Client: My target is a HIT family protein from Aestuariimicrobium: MSMEGCIFCRIVKGDVPAREVFRDDTAVAFLDLSPKSPGHTLVVPTTHTENLTSEPAGLALMADAVTTVARTITDRLGASGVTAQINSGAAAGQEVFHLHVHLIPRYQPGQSPRGGPDEMLTQLLGS

My starting design is a minibinder of 84 residues: GLKEKFESILAMAERIIEMIKDGGKKSFSSSELKSIFEYLLIMFRRVVKELAKDDDDDDDEDARLLSRIKKLLEELKKLIKARQ

Here is the predicted structure of the unmutated complex.
Amino acid sequence: MSMEGCIFCRIVKGDVPAREVFRDDTAVAFLDLSPKSPGHTLVVPTTHTENLTSEPAGLALMADAVTTVARTITDRLGASGVTAQINSGAAAGQEVFHLHVHLIPRYQPGQSPRGGPDEMLTQLLGS
Amino acid sequence: GLKEKFESILAMAERIIEMIKDGGKKSFSSSELKSIFEYLLIMFRRVVKELAKDDDDDDDEDARLLSRIKKLLEELKKLIKARQ
Repeated sequence: MSMEGCIFCRIVKGDVPAREVFRDDTAVAFLDLSPKSPGHTLVVPTTHTENLTSEPAGLALMADAVTTVARTITDRLGASGVTAQINSGAAAGQEVFHLHVHLIPRYQPGQSPRGGPDEMLTQLLGS
Repeated sequence: GLKEKFESILAMAERIIEMIKDGGKKSFSSSELKSIFEYLLIMFRRVVKELAKDDDDDDDEDARLLSRIKKLLEELKKLIKARQ
């Protein structure tokens, strides 16, 4: 299900550009525009669901994608850990009402990869 | 860093403006352009909020980056208006 006024639905459809790191039938993952750390990635279900408590259960639908992207971040950016965060509802700080998991890489001092978002995209896409 | 966040917002805004001006197959409805503008504004507000908390000595560079983002957001707003 897609909503015309939803920016993440448009990214899923390919109508709005994003720095995509993963795509399959269940989910699209792309770099956050205001990253908390290098490689901060959003994973969104291809079916529009508003948040964690909405139907259909979007997190369940994309669970494999979330795990795959988190592993890619660890393997290709050298992250020592990944914070997975969901802001469900406006009271929790949700501002875009299409479910998204924040995958926020955590680095030891001196291990943070160099470069801007294009360099992060290149590394995450690999060969 | 704040520079990387500003550059991410700038890059997306620039790409959207180029797509609108290019007139290719990716035409945007008024609703879509409004959603894009609102999303960019949300991201810009997040960076501004971080700037207010970060009492850093690079105030002149921050002002330049803010001015550039505001310019691009105004250009996008004009393009949305021109389609009405």

What does the site look like?

Consultant: The target offers a hydrophobic patch, including I7, F8, V16, P17 and L33, bordered by charged E4, R10, R19 and E95. The binder covers it with its first two helices and the loop between them. Every structure and binding effect discussed here is computed, not measured. Each trial is compared with the parent, the best design so far.

Client: Binder I42, in helix 2, rests against target E95. What does I42E do?

Consultant: It is predicted to weaken binding. E42 still touches target E95, probably repelling it, and binder R46 moves its salt bridge from E95 to target D32.

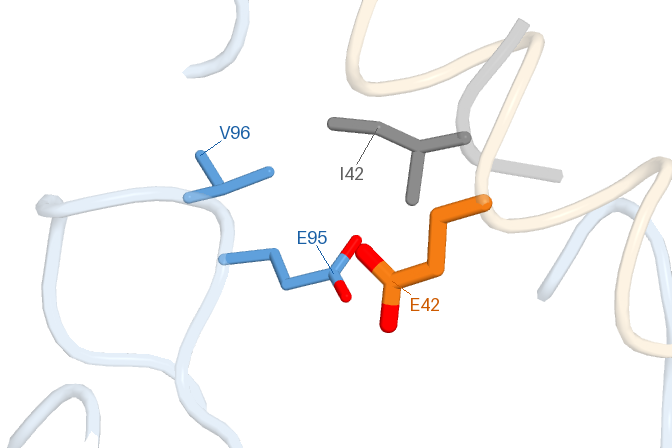
I42E beside target E95 and V96, with the old side chain gray, the new one orange and target residues blue. Throughout, dashed lines are the polar contacts of just the one model drawn; the text follows the consensus of the predictions, so the two can differ.

Client: What about S8I/S35N? S8 in helix 1 touches target L33, and S35 in helix 2 hydrogen-bonds to the backbone of target G5.

Consultant: The pair is far less likely to bind, by the model. No reliable pose emerges, so contacts cannot explain the loss or assign it to either substitution.

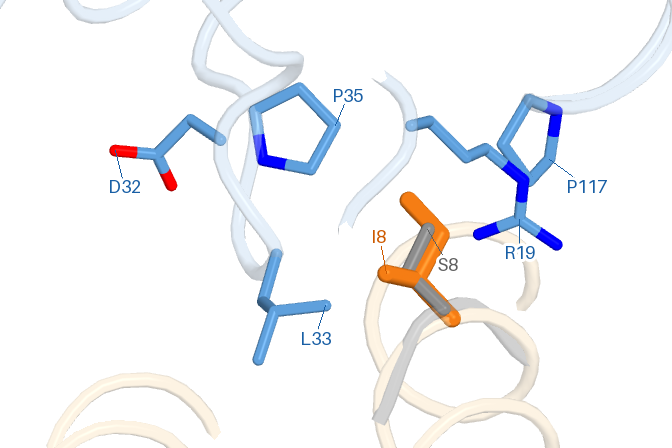
S8I laid onto the parent's pose, near target R19, L33 and P35.

Client: And S8N/M12Y? Both of these helix 1 residues lie against target L33.

Consultant: Predicted affinity rises, and this becomes the parent. N8 hydrogen-bonds to target R19 and the L33 backbone. Y12 keeps the L33 contact, covers target P17 and hydrogen-bonds to its backbone. The added polar anchors and ring packing plausibly both help, though this trial cannot separate them.

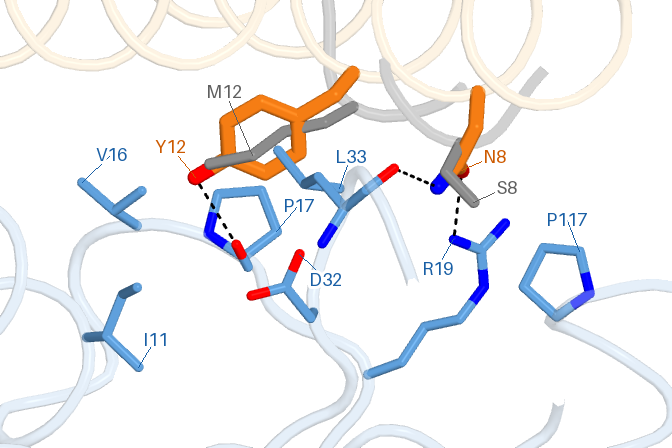
S8N/M12Y with target P17, R19 and L33.

Client: E32 in helix 2 leans on target R10 and forms a salt bridge with it. How does E32T fare?

Consultant: It comes out ahead in the prediction and is carried forward. T32 still touches R10 and hydrogen-bonds to target E4, while binder F28 gains contact with target V16. A small neutral residue may fit better because the target's acidic E4 and D15 are also nearby.

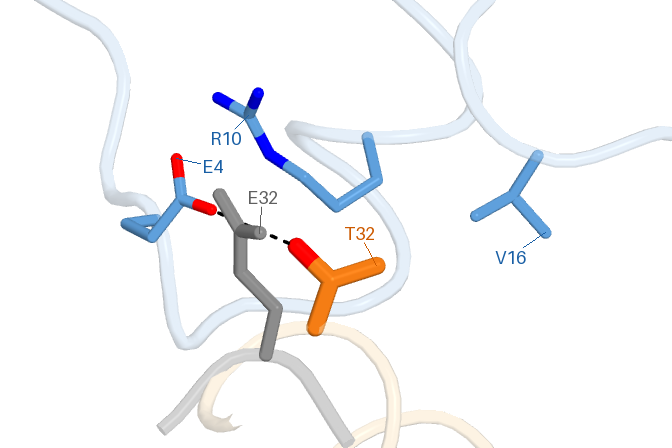
E32T with target E4, R10 and V16.

Client: What happens with I16E/E50R? I16 in helix 1 touches target P17, while E50 in helix 2 has no stable target partner.

Consultant: Predicted affinity falls sharply. E16 still meets P17 and R50 hydrogen-bonds to target S34, but binder N8 and Y12 lose their bonds to the target backbone. A charge against the nonpolar proline is a likely culprit, though neither substitution is tested alone.

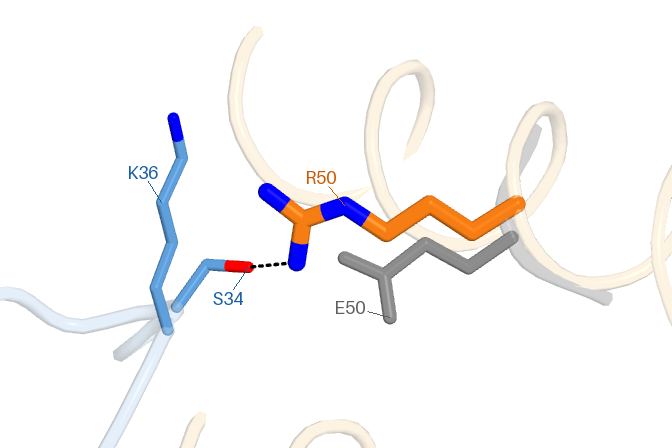
E50R with target S34 and K36.

Client: Take E4G/M19R, in helix 1. The binder's E4 makes no lasting target contact, and M19 sits against target P17.

Consultant: This is less likely to bind, by the model. G4 stays clear of the target and R19 keeps the P17 contact. Binder S31, T32 and S35 gain hydrogen bonds to target R10, but binder F28 leaves target V16. That lost packing, or glycine loosening the helix, may outweigh the gains.

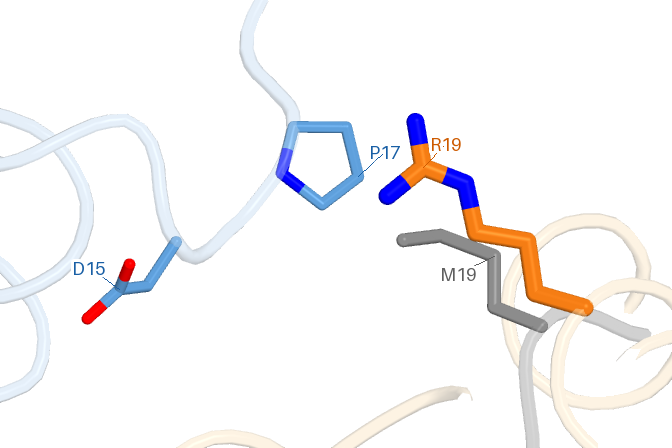
M19R with target D15 and P17.

Client: Binder Y12 touches target P17 and L33 and bonds to the P17 backbone. What does Y12V give?

Consultant: It is predicted to weaken binding greatly. V12 reaches only L33, and binder R15 and I16 also lose P17. Valine seems too short to hold this stretch of helix against the proline.

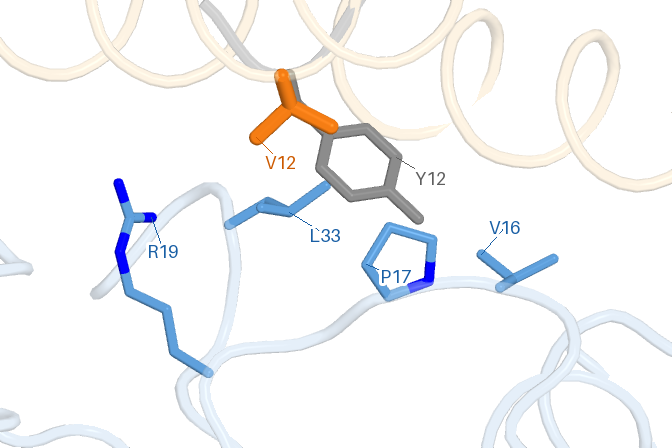
Y12V with target V16, P17 and L33.

Client: How about S31E/T32E, in helix 2? S31 touches target E4, while T32 hydrogen-bonds to that residue and touches target R10.

Consultant: The pair comes out behind in the prediction. E31 keeps the E4 contact, and E32 restores the R10 salt bridge but lies close to target D15. Repulsion from the target's acids probably costs more than the bridge returns.

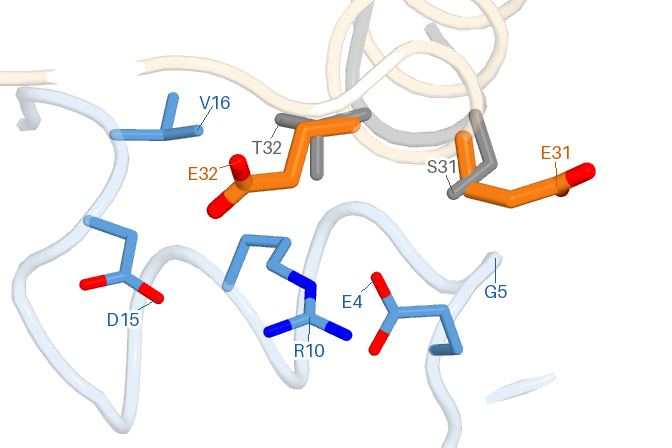
S31E/T32E with target E4, R10 and D15.

Client: Y39 in helix 2 nestles among target I7, F8, L33 and V96. What of Y39W?

Consultant: Predicted affinity falls. W39 retains I7, F8 and L33, gives up V96 and reaches target I11 and F30, while binder K5 loses its packing against target P35. The larger ring may shift how the binder sits, though the contacts offer no clear explanation.

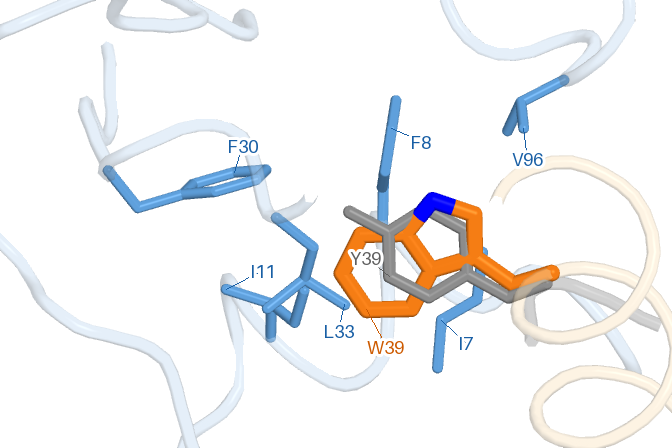
Y39W with target I7, F8, I11, F30, L33 and V96.

Client: And T32S/V47I? Binder T32 engages target E4 and R10, and V47, further along helix 2, just grazes target S34.

Consultant: By the model, binding becomes less likely. S32 touches and hydrogen-bonds to R10 but lacks the bond to target E4, and I47 has no consistent partner. The missing bond may matter, although either substitution could contribute.

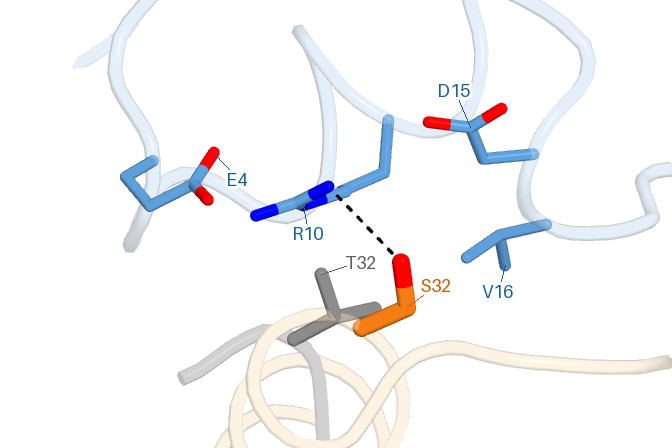
T32S with target E4 and R10.

Client: What about T32N alone, starting from those same contacts with target E4 and R10?

Consultant: It is predicted to weaken binding. Like serine, N32 touches R10 and hydrogen-bonds to it instead of target E4. Of the residues tried here, only threonine bonds to E4, which may explain its advantage.

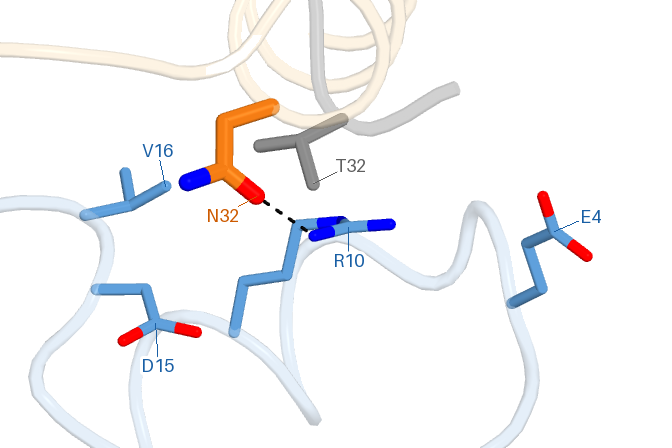
T32N with target E4 and R10.

Client: Consider I36M/Y39D. I36 in helix 2 touches target V16, and Y39 covers target I7, F8, L33 and V96.

Consultant: It comes out far behind in the prediction, with no dependable placement on the target. Replacing a ring with a charge in a hydrophobic patch is probably costly, but I36M may share the blame.

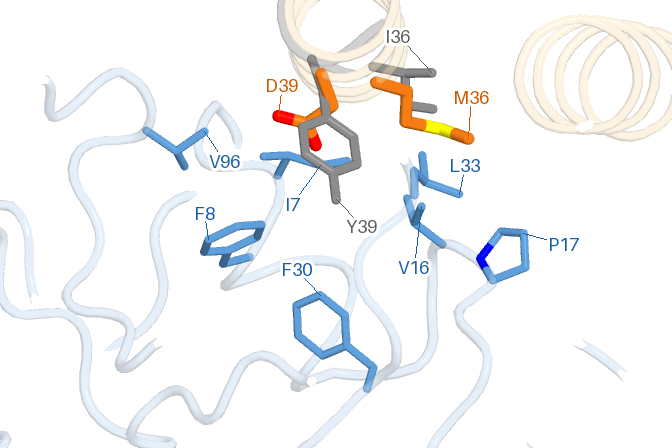
I36M/Y39D laid onto the parent's pose, near target I7, F8, V16 and L33.

Client: How does I36T do, given that binder I36 rests on target V16?

Consultant: Predicted affinity falls. T36 only brushes target I7 and V16, suggesting that a smaller, more polar side chain leaves this space underfilled.

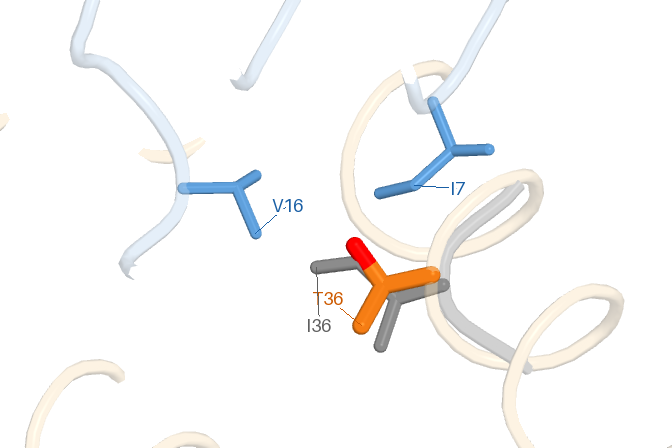
I36T with target I7 and V16.

Client: In helix 1, K5 touches target P35 and hydrogen-bonds to its backbone, while I9 skims target L33. What does K5P/I9W do?

Consultant: The model makes it far less likely to bind. P5 loses P35 and hardly reaches L33, and W9 finds no lasting contact. Proline cannot donate lysine's hydrogen bond and may distort the helix, while tryptophan may be too bulky. Their effects cannot be separated.

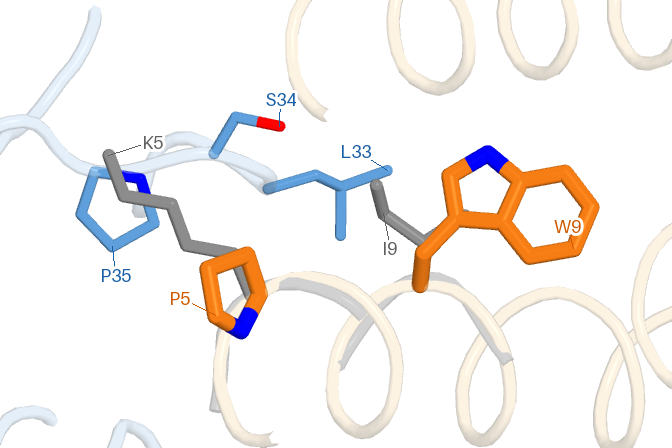
K5P/I9W with target L33, S34 and P35.

Client: And S29Y/Y39L? S29 in the binder's loop hydrogen-bonds to target E4, and Y39 lies against target I7, F8, L33 and V96.

Consultant: Predicted affinity falls steeply, and the pose is too uncertain to read. Leucine may be unable to replace the ring's broad surface, but the loop substitution could also be responsible.

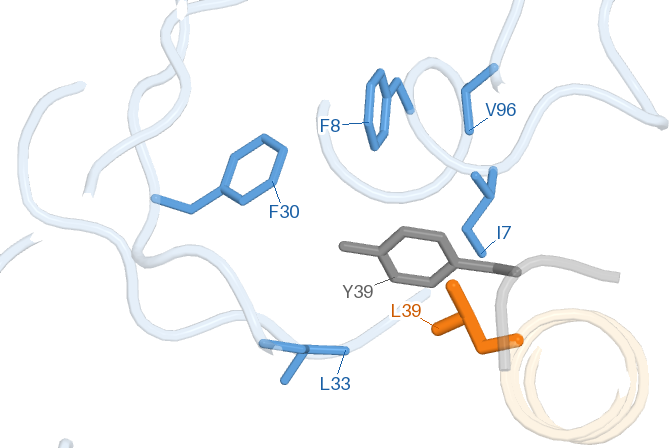
Y39L with target I7, F8, L33 and V96.

Client: What about S31V/M43I, in helix 2? S31 touches target E4, and M43 touches target L33.

Consultant: Predicted affinity is about unchanged, so the parent stays. Both new residues keep those contacts, and binder R46 adds a hydrogen bond to target S34. These positions appear to tolerate some variation.

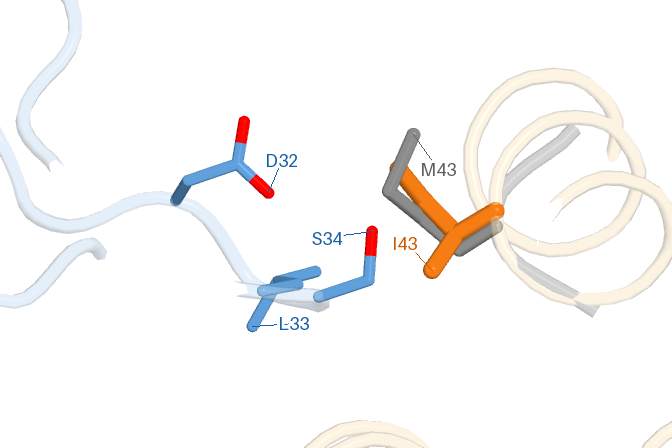
M43I with target D32, L33 and S34.

Client: Binder Y12 spans target P17 and L33, with a hydrogen bond to the P17 backbone. How does Y12K compare?

Consultant: It comes out far behind in the prediction. K12 keeps the hydrogen bond and the L33 contact, yet neither it nor binder R15 lies against P17. Together with valine, this suggests that covering the proline matters and the hydrogen bond alone is insufficient.

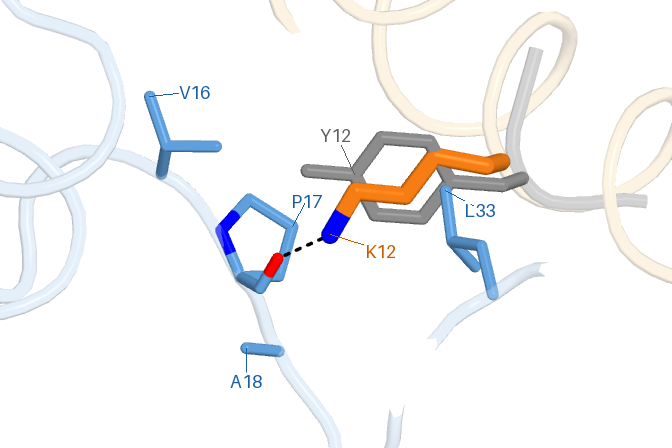
Y12K with target V16, P17 and L33.

Client: Take M43H/L79I. Binder M43 leans on target L33, and L79 in helix 3 has no regular contact with the target.

Consultant: The pair is predicted to strengthen binding and becomes the parent. H43 keeps L33 and both touches and hydrogen-bonds to target S34, while I79 stays off the interface. Histidine's mix of packing and polarity is a plausible reason, but an indirect effect of L79I cannot be excluded.

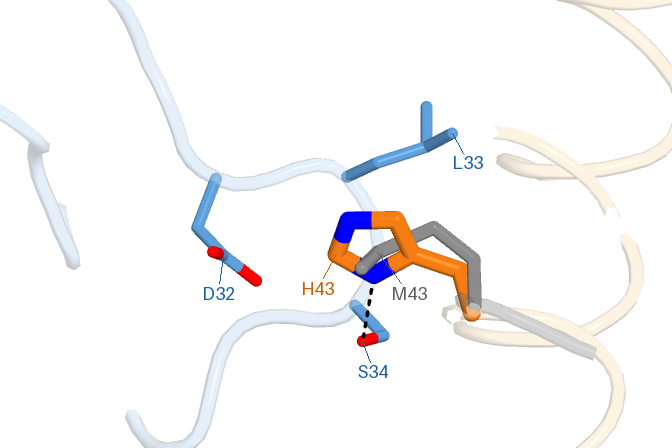
M43H with target D32, L33 and S34.

Client: Binder S35 now touches target I7. What does S35T change?

Consultant: It comes out about level in the prediction and is not kept. T35 touches target C6, I7 and R10, and binder S31 gains a hydrogen bond to R10, but the extra contacts bring no evident benefit.

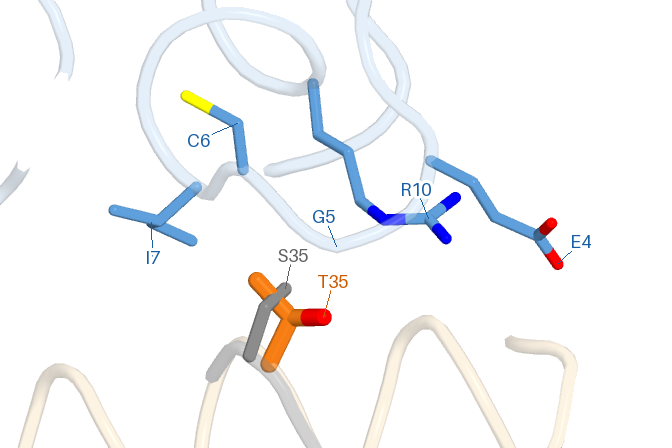
S35T with target C6, I7 and R10.

Client: Which design is best overall?

Consultant: The one carrying S8N/M12Y/E32T/M43H/L79I. By the model, it is far more likely to bind than the start, and its interface is predicted with confidence. Its sequence is: GLKEKFENILAYAERIIEMIKDGGKKSFSSSTLKSIFEYLLIHFRRVVKELAKDDDDDDDEDARLLSRIKKLLEELKKIIKARQ

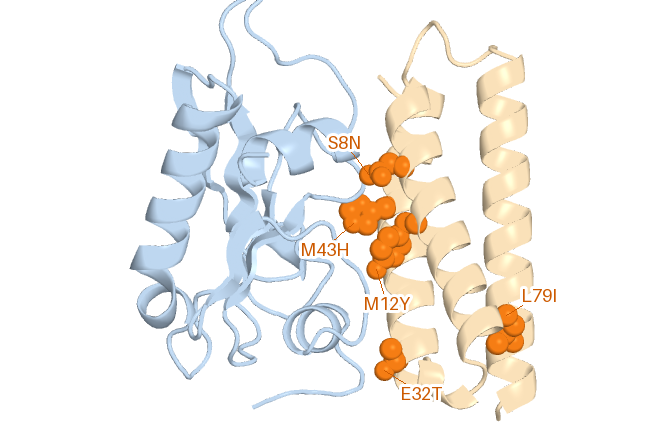
The final complex, with the target pale blue, the binder pale orange and side chains that differ from the start as orange spheres.

Client: So what does this target want from a binder?

Consultant: The predictions favor tyrosine at binder positions 12 and 39, the first over target P17 and L33, the second against target I7, F8 and L33. Nonpolar packing surrounds them, with binder F28 and I36 on target V16, and binder I16 and M19 on target P17.

At the edges, they favor well-placed polar groups: binder N8 bonding to target R19 and the L33 backbone, binder H43 to target S34, and binder R46 pairing with target E95. Threonine is preferred at binder position 32, although its contacts do not persist in the final model, so the reason remains uncertain.

They disfavor acidic residues near the target's E95 or D15, charges on the hydrophobic patch, a smaller polar residue at 36, a larger ring at 39 and the loss of either tyrosine. Glycine and proline in helix 1 are also suspect, though each appears only alongside another substitution.